User: The target is a transposase IS4-like domain-containing protein from Sulfolobaceae, possibly just one domain of it.

Target sequence: MLLLAFVTQVNGMTKDEVVKALVEQVVAMGFKVRLMTLDAGFYTIDVLNFVSQFKYVIAVPVGDVKVYEEFDGEYETNSKRHRRDEQVKFRLLVYSKEKVRRKKRTLVYFARATNLDLPKGRC

Starting nanobody: EVQLVESGGGQVETGGSLRLSCQASGSISSFAYVAWFRQRPGKEREFVATILIKYGSTTYGSSVKGRFTISRDNAKSTVYLQMNSLKPEDTAVYYCYAESRYDDSWGQGTQVTVSS

Folding the sequences together gives this model.
Amino acid sequence: MLLLAFVTQVNGMTKDEVVKALVEQVVAMGFKVRLMTLDAGFYTIDVLNFVSQFKYVIAVPVGDVKVYEEFDGEYETNSKRHRRDEQVKFRLLVYSKEKVRRKKRTLVYFARATNLDLPKGRC
Amino acid sequence: EVQLVESGGGQVETGGSLRLSCQASGSISSFAYVAWFRQRPGKEREFVATILIKYGSTTYGSSVKGRFTISRDNAKSTVYLQMNSLKPEDTAVYYCYAESRYDDSWGQGTQVTVSS
């Protein structure tokens, strides 16, 4: 069953507050939270801490993790940030895709953070 | 597998109060949230209240907001529903429900009857 729910981000809501409000709305409708998929704008420590209580996949900017090879393994975030120092661990998946432009072949990488146990190709 | 057991239901007069308990067999800190639902006679089950266990944030159904309060006690592995200003239309079987990453669980339900 496909569920569509909305949260309007207003007036200083942080990304984790948006996700929490969405979950509260889904639960209030009487639905289970089976899997959350989030774009890279939600890749923050606070979102990671919240969504780890559910099954999730979050897009990750490759420049934030700096893994430029095919990868499937445990990743721990850097704890030396100016804000709250809290490390989060997750399964990092990095994929490569061949891009051909003007007959030049290059590898482009894209990444996901997840807690799914499925094979990488299924995430 | 964590099991949930509701208690505290019973019969009460209009305007009265009851406190329901939902006790988990294991730690409730493993749940993302706990919610109360109710099923009134002849009606479909409806949402009553929920609490995000780690964060304490609460959300209420419109028919109970201001009258019911959900809370938790992690040390006792229990979630409560304080029901005040009860009305006959609050008569229902009340169920607690919890979800974690890999599992979800329903309690067996507890009957609340509000007499005129």

The structures are computed rather than measured, so every effect on binding is a prediction.

Numbering each chain sequentially, binder Leu52 in CDR2 rests against target Lys20, Glu24 and Phe50. Binder Arg101 in CDR3 hydrogen-bonds to the backbone of target Ser52 and Gln53 and leans on Phe54. Is Leu52Asp with Arg101Leu likely to hurt the interaction?

Reply: Yes, it likely hurts it badly. The mutant has no reliable modelled placement. An aspartate beside target Glu24 could be repelled, and leucine lacks arginine's polar tip, but either mutation could be responsible. The starting design remains the template.

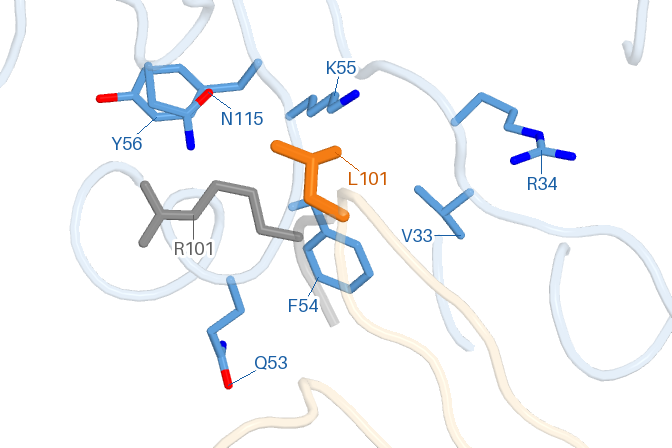
Arg101Leu overlaid on the earlier pose near target Gln53, Phe54 and Lys55, with the old side chain gray, the new one orange and target residues blue. In every panel, a dashed line is a polar contact in that particular model; some don't hold up in repeat predictions, and the text doesn't count them.

User: Binder Asp103 in CDR3 has no steady contact with the target. Does Asp103Tyr reduce predicted binding?

Reply: No, it increases it. The tyrosine makes no steady contact either, so the interface doesn't explain the gain, though an effect on the loop's shape or charge is possible. This mutant becomes the template.

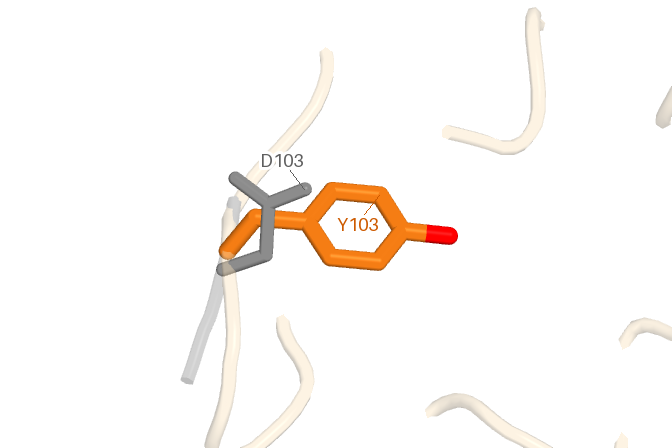
Asp103Tyr, with no target residue near enough to draw.

User: Binder Tyr55 in CDR2 lies against target Lys20 and Phe50. Does Tyr55Trp retain, exceed or fall short of the template's predicted binding?

Reply: It falls short. Tryptophan keeps both partners and also reaches target Asn49 and Gln53. The larger ring may sit less comfortably among these polar side chains, so touching more of the target need not mean fitting better. Tyr55 stays.

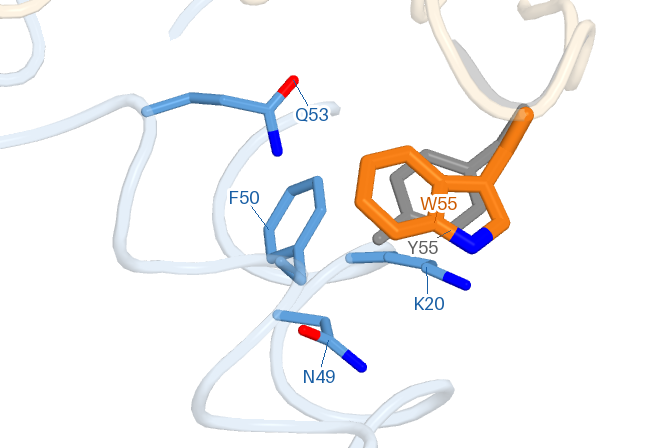
Tyr55Trp with target Lys20, Asn49, Phe50 and Gln53.

User: Binder Phe31 in CDR1 only grazes target Gln53. Say we engineer in Phe31Trp. Gain, loss or no real change?

Reply: A predicted loss, so Phe31 stays. Tryptophan grazes Gln53 just as lightly, leaving the contacts uninformative. Its bulkier double ring might disturb CDR1 itself.

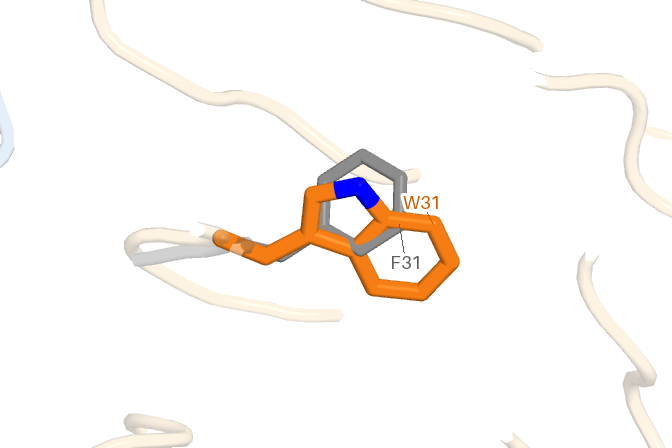
Phe31Trp, with no target residue within drawing range.

User: Binder Ser57 in CDR2 hydrogen-bonds to target Glu24, and binder Tyr97 in CDR3 now just brushes target Lys32. Is Ser57Asn with Tyr97Ser an improvement or a regression?

Reply: A predicted improvement, and both mutations enter the template. Asn57 only skims Glu24, but Ser97 hydrogen-bonds to Lys32. Binder Glu99 also settles against target Phe54, while binder Arg101 loses its bond to the target's Ser52 backbone. A small hydroxyl side chain may suit the lysine better than a ring, though neither mutation can be credited alone.

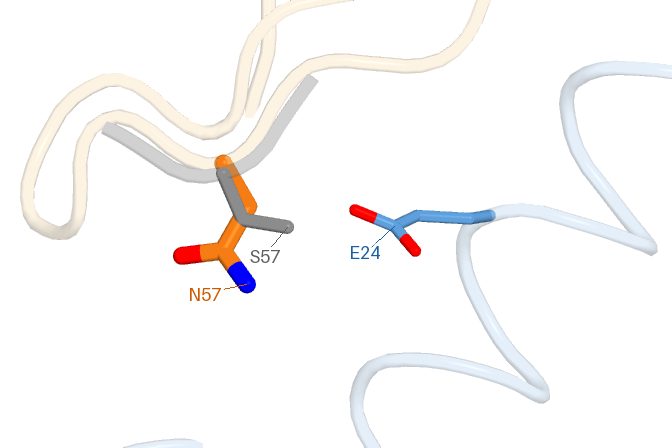
Ser57Asn beside target Glu24.

User: Binder Tyr33 in CDR1 sits against target Val27 and Phe54. Is Tyr33Phe likely to hurt the interaction?

Reply: Yes, it is predicted to hurt severely, and no dependable complex emerges. Only the hydroxyl is removed, which suggests the ring alone is insufficient. That hydroxyl has no evident hydrogen bond to the target, so its role is unclear. Tyr33 stays.

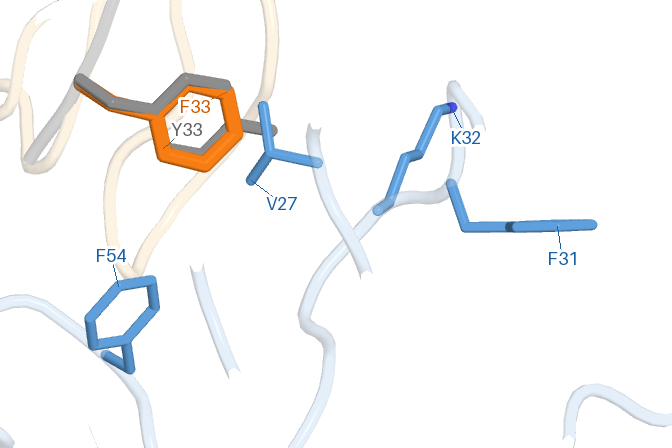
Tyr33Phe with target Val27, Phe31, Lys32 and Phe54.

User: Binder Ala32 in CDR1 nestles against target Gln53 and Phe54. Binder Arg101 also touches that Phe54 and bonds backbone to backbone with Gln53. Does Ala32Thr with Arg101Asn reduce predicted binding?

Reply: Yes, sharply, and the template stands. The mutant finds no convincing position on the target. Threonine may crowd the alanine's space, and asparagine may be too short to cover Phe54, but the two effects can't be separated.

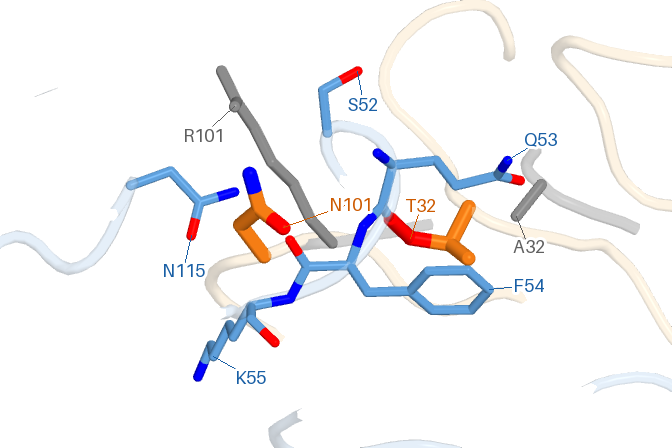
Arg101Asn and Ala32Thr near target Ser52, Gln53, Phe54 and Lys55.

User: Binder Leu52 touches target Lys20, Glu24 and Phe50. Does Leu52Arg retain, exceed or fall short of the template's predicted binding?

Reply: It falls far short, with no trustworthy docking. Arginine could in principle pair with Glu24, but it would also approach the positive Lys20. The site probably prefers a compact nonpolar group against Phe50 and the carbon stems of those charged residues. Leu52 stays.

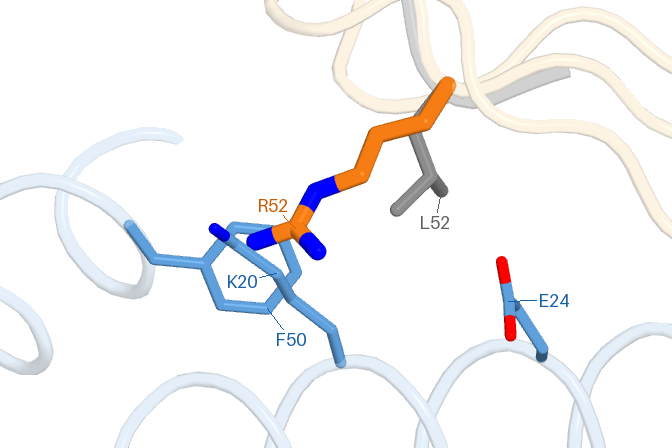
Leu52Arg superimposed on the earlier pose, with target Lys20, Glu24 and Phe50.

User: Say we combine Phe31Val, at the binder's light contact with target Gln53, and Leu52Tyr, at its contact with target Lys20, Glu24 and Phe50. Gain, loss or no real change?

Reply: A large predicted loss, so neither is kept. The binding arrangement becomes uncertain. Tyrosine may be too big and rigid for the leucine's site, although losing the ring at binder position 31 could also contribute.

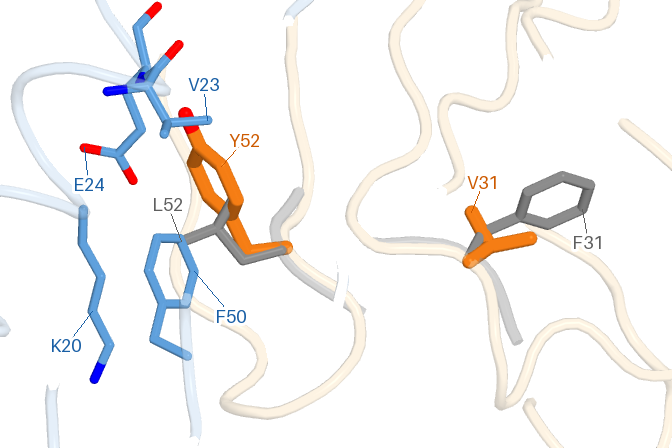
Leu52Tyr and Phe31Val overlaid on the earlier pose, with target Lys20, Val23, Glu24 and Phe50.

User: Binder Thr58 in CDR2 hardly reaches target Glu24. Is Thr58Ile an improvement or a regression?

Reply: Neither; it is predicted to perform on par. Isoleucine's contact with Glu24 is equally faint. This side chain probably contributes little to the interface, and the template keeps threonine.

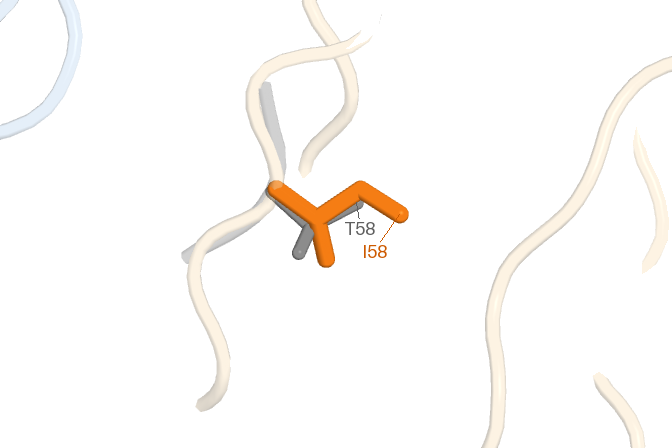
Thr58Ile, with no target residue close enough to show.

User: Binder Glu99 in CDR3 lies against target Lys32, Val33 and Phe54 and hydrogen-bonds to the Val33 backbone. Is Glu99Ala likely to hurt the interaction?

Reply: No, the predicted interaction stays about the same. Alanine has no steady target contact, while binder Arg101 regains its bond to the target's Ser52 backbone. That may compensate, or the glutamate's contacts may barely repay the cost of shielding its charge from water. The template retains Glu99.

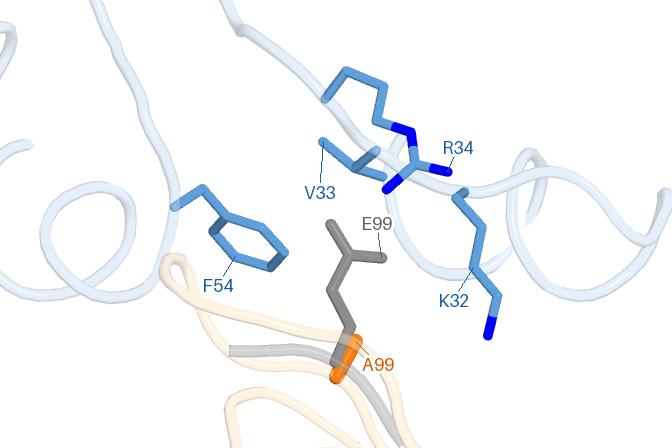
Glu99Ala with target Lys32, Val33, Arg34 and Phe54.

User: Binder Ala32 touches target Gln53 and Phe54, and binder Thr50 in CDR2 touches target Val27. Does Ala32Tyr with Thr50Val reduce predicted binding?

Reply: Yes, greatly, and both are dropped. No well-defined complex is predicted. Valine is close to threonine in shape, so the much larger tyrosine is the more obvious suspect, but the loss of threonine's hydroxyl could matter too.

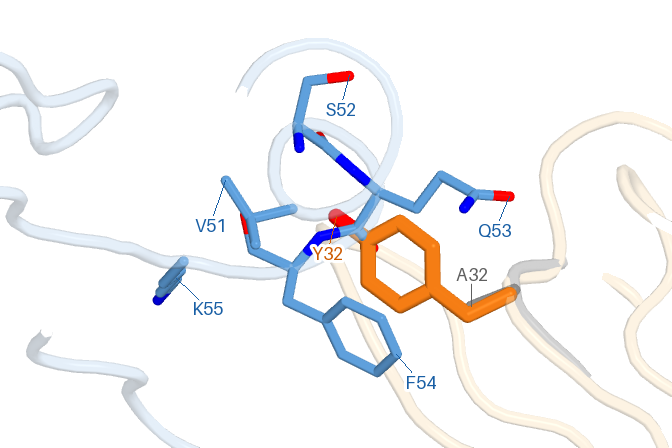
Ala32Tyr laid over the earlier pose, beside target Ser52, Gln53, Phe54 and Lys55.

User: At that same contact with target Gln53 and Phe54, does the binder's Ala32Ser retain, exceed or fall short of the template's predicted binding?

Reply: It falls far short and has no credible placement. This isolates position 32, where even an added hydroxyl is costly. The spot is probably tight and nonpolar, which would also fit the threonine and tyrosine mutants. Ala32 stays.

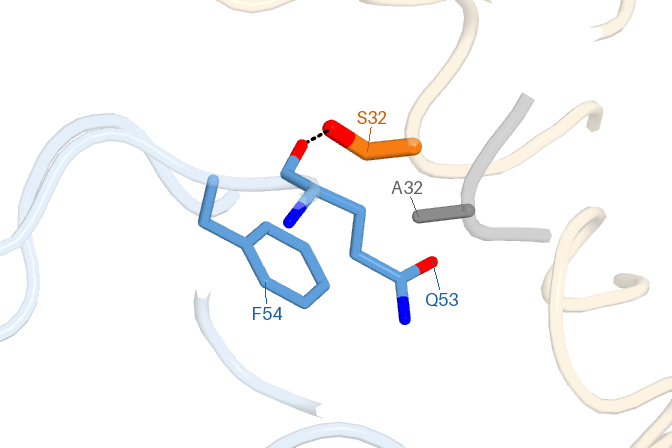
Ala32Ser against target Gln53 and Phe54.

User: Say we put Tyr33Asp into the binder, where the ring meets target Val27 and Phe54. Gain, loss or no real change?

Reply: A heavy predicted loss, with the binder's position unresolved. Aspartate removes the ring and brings a charge to a hydrophobic patch. Together with Tyr33Phe, this suggests that the whole tyrosine matters, and the template keeps it.

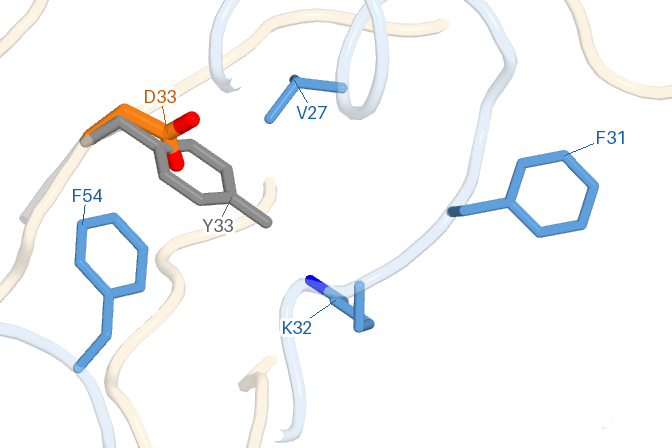
Tyr33Asp mapped onto the earlier pose, with target Val27, Phe31, Lys32 and Phe54.

User: Binder Phe31 makes only glancing contact with target Gln53. Is Phe31Tyr an improvement or a regression?

Reply: Neither; predicted binding is comparable. Tyrosine brushes Gln53 in the same way, and binder Phe47 loses contact with target Val27 at no evident net cost. Position 31 seems to accept a single ring better than tryptophan's double one. The template is unchanged.

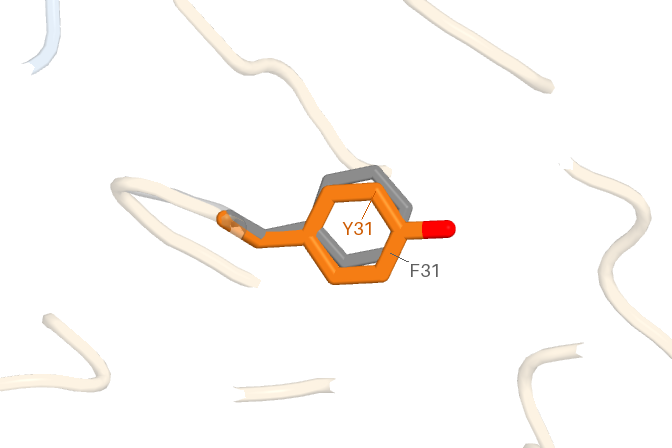
Phe31Tyr, with no target residue near enough to appear.

User: Binder Thr50 rests on target Val27, and binder Ser97 hydrogen-bonds to target Lys32. Is Thr50Pro with Ser97Ala likely to hurt the interaction?

Reply: Yes, likely by a wide margin, so neither is adopted. The modelled complex is unreliable. Proline could distort the strand leading into CDR2, and alanine cannot make serine's side-chain hydrogen bond. Either could account for it.

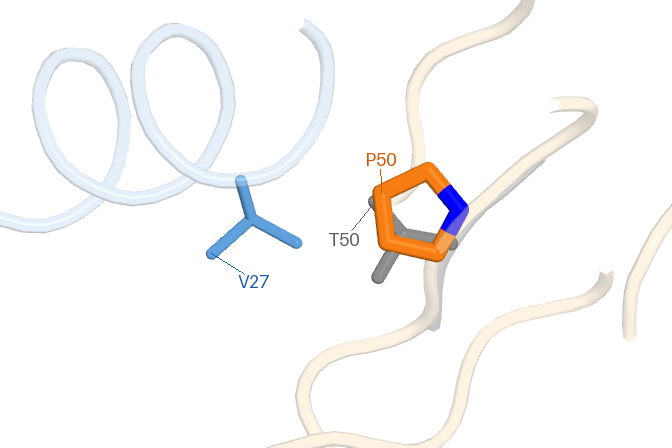
Thr50Pro next to target Val27.

User: Binder Thr59 in CDR2 hydrogen-bonds to target Glu24, while binder Ala98 in CDR3 scarcely touches target Lys32. Does Thr59Gln with Ala98Asn reduce predicted binding?

Reply: Yes, drastically, leaving no clear binding mode. Glutamine may be too long to reproduce threonine's bond, and asparagine may crowd the base of CDR3. Their shares are unknown, and the template stands.

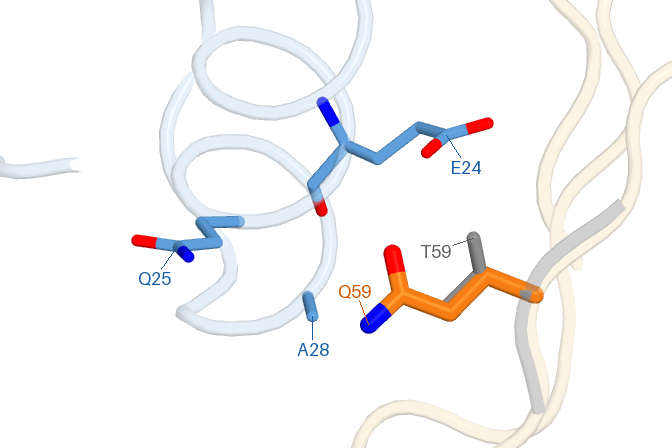
Thr59Gln placed on the earlier pose, with target Glu24, Gln25 and Ala28.

User: Returning to binder Leu52 and its contacts with target Lys20, Glu24 and Phe50, does Leu52Phe retain, exceed or fall short of the template's predicted binding?

Reply: It falls far short. The ring keeps Glu24 and Phe50 but trades Lys20 for target Val23. Binder Phe47 and Thr50 lose target Val27, and binder Thr59 touches Glu24 without its hydrogen bond. Binder Lys54 gains contact with target Gln53, and binder Ala98 gains a backbone bond to target Lys32, apparently without compensating. The ring seems to shift the interface, suggesting that leucine's shape matters as well as its hydrophobicity. Leu52 stays.

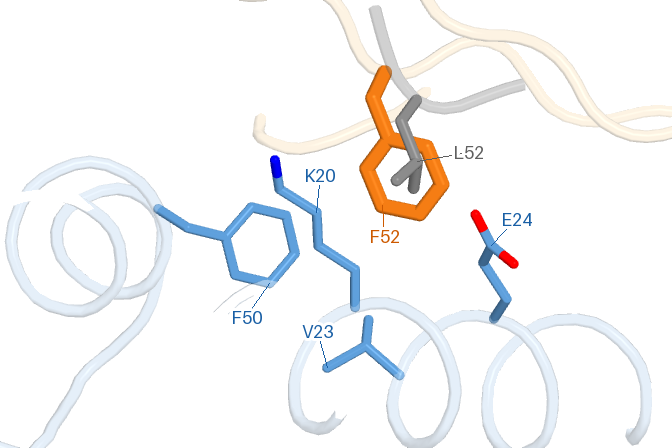
Leu52Phe among target Lys20, Val23, Glu24 and Phe50.

User: Binder Ser100 in CDR3 lightly brushes target Gln53. Say we engineer in Ser100Asn. Gain, loss or no real change?

Reply: A predicted gain, and it joins the template. Asparagine still only brushes Gln53, but binder Ala98 forms a backbone hydrogen bond to target Lys32. The benefit may be indirect, through the way CDR3 is held.

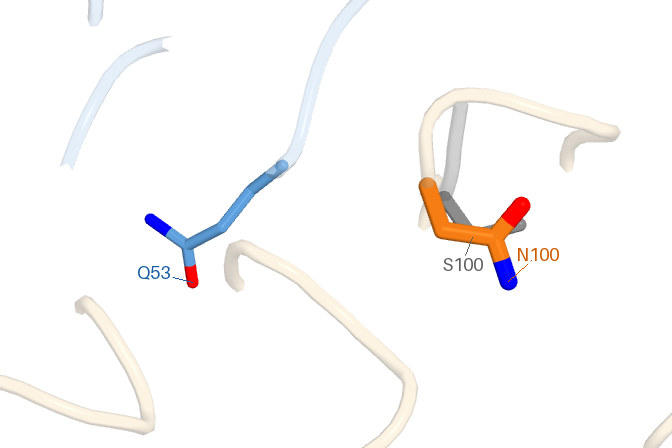
Ser100Asn near target Gln53.

User: Which design is best overall?

Reply: The one carrying Ser57Asn, Tyr97Ser, Ser100Asn and Asp103Tyr. It is predicted to bind far better than the starting nanobody, with a confidently modelled interface.

Final sequence: EVQLVESGGGQVETGGSLRLSCQASGSISSFAYVAWFRQRPGKEREFVATILIKYGNTTYGSSVKGRFTISRDNAKSTVYLQMNSLKPEDTAVYYCSAENRYYDSWGQGTQVTVSS

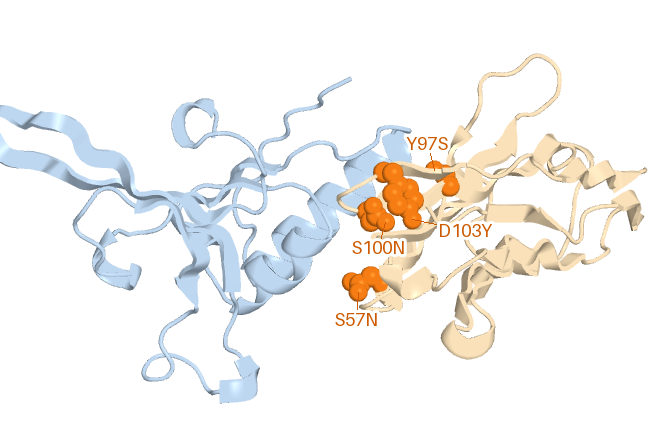
The whole final complex, with the target pale blue, the binder pale orange and side chains that differ from the start as orange spheres.

User: What does this target want from a binder?

Reply: The predictions favor a closely fitted core: a tiny nonpolar alanine at binder position 32 against target Gln53 and Phe54, tyrosine at 33 over target Val27 and Phe54, and leucine at 52 against target Lys20, Glu24 and Phe50. Beside that leucine, tyrosine suits position 55 better than tryptophan. The binder's framework adds aromatic cover, with Phe37 on target Gly30, Phe47 on target Val27 and Ala28, and Trp106 on target Lys32.

Polar contacts surround this core. Binder Thr59 bonds to target Glu24, binder Ser97 and the Ala98 backbone to target Lys32, and binder Arg101 to the target's Gln53 backbone, while binder Asp104 forms a salt bridge with target Arg34. These are sensible to preserve, though none is tested alone. Binder Glu99 appears replaceable despite its contacts, and position 58 tolerates isoleucine.

The predictions argue against added bulk or polarity at binder position 32, replacing Tyr33, a charge or ring at 52, and tryptophan at 31 or 55. They favor leaving the core intact and adjusting its edges, especially CDR3, where Asn100 and Tyr103 each improve predicted binding with little or no direct contact.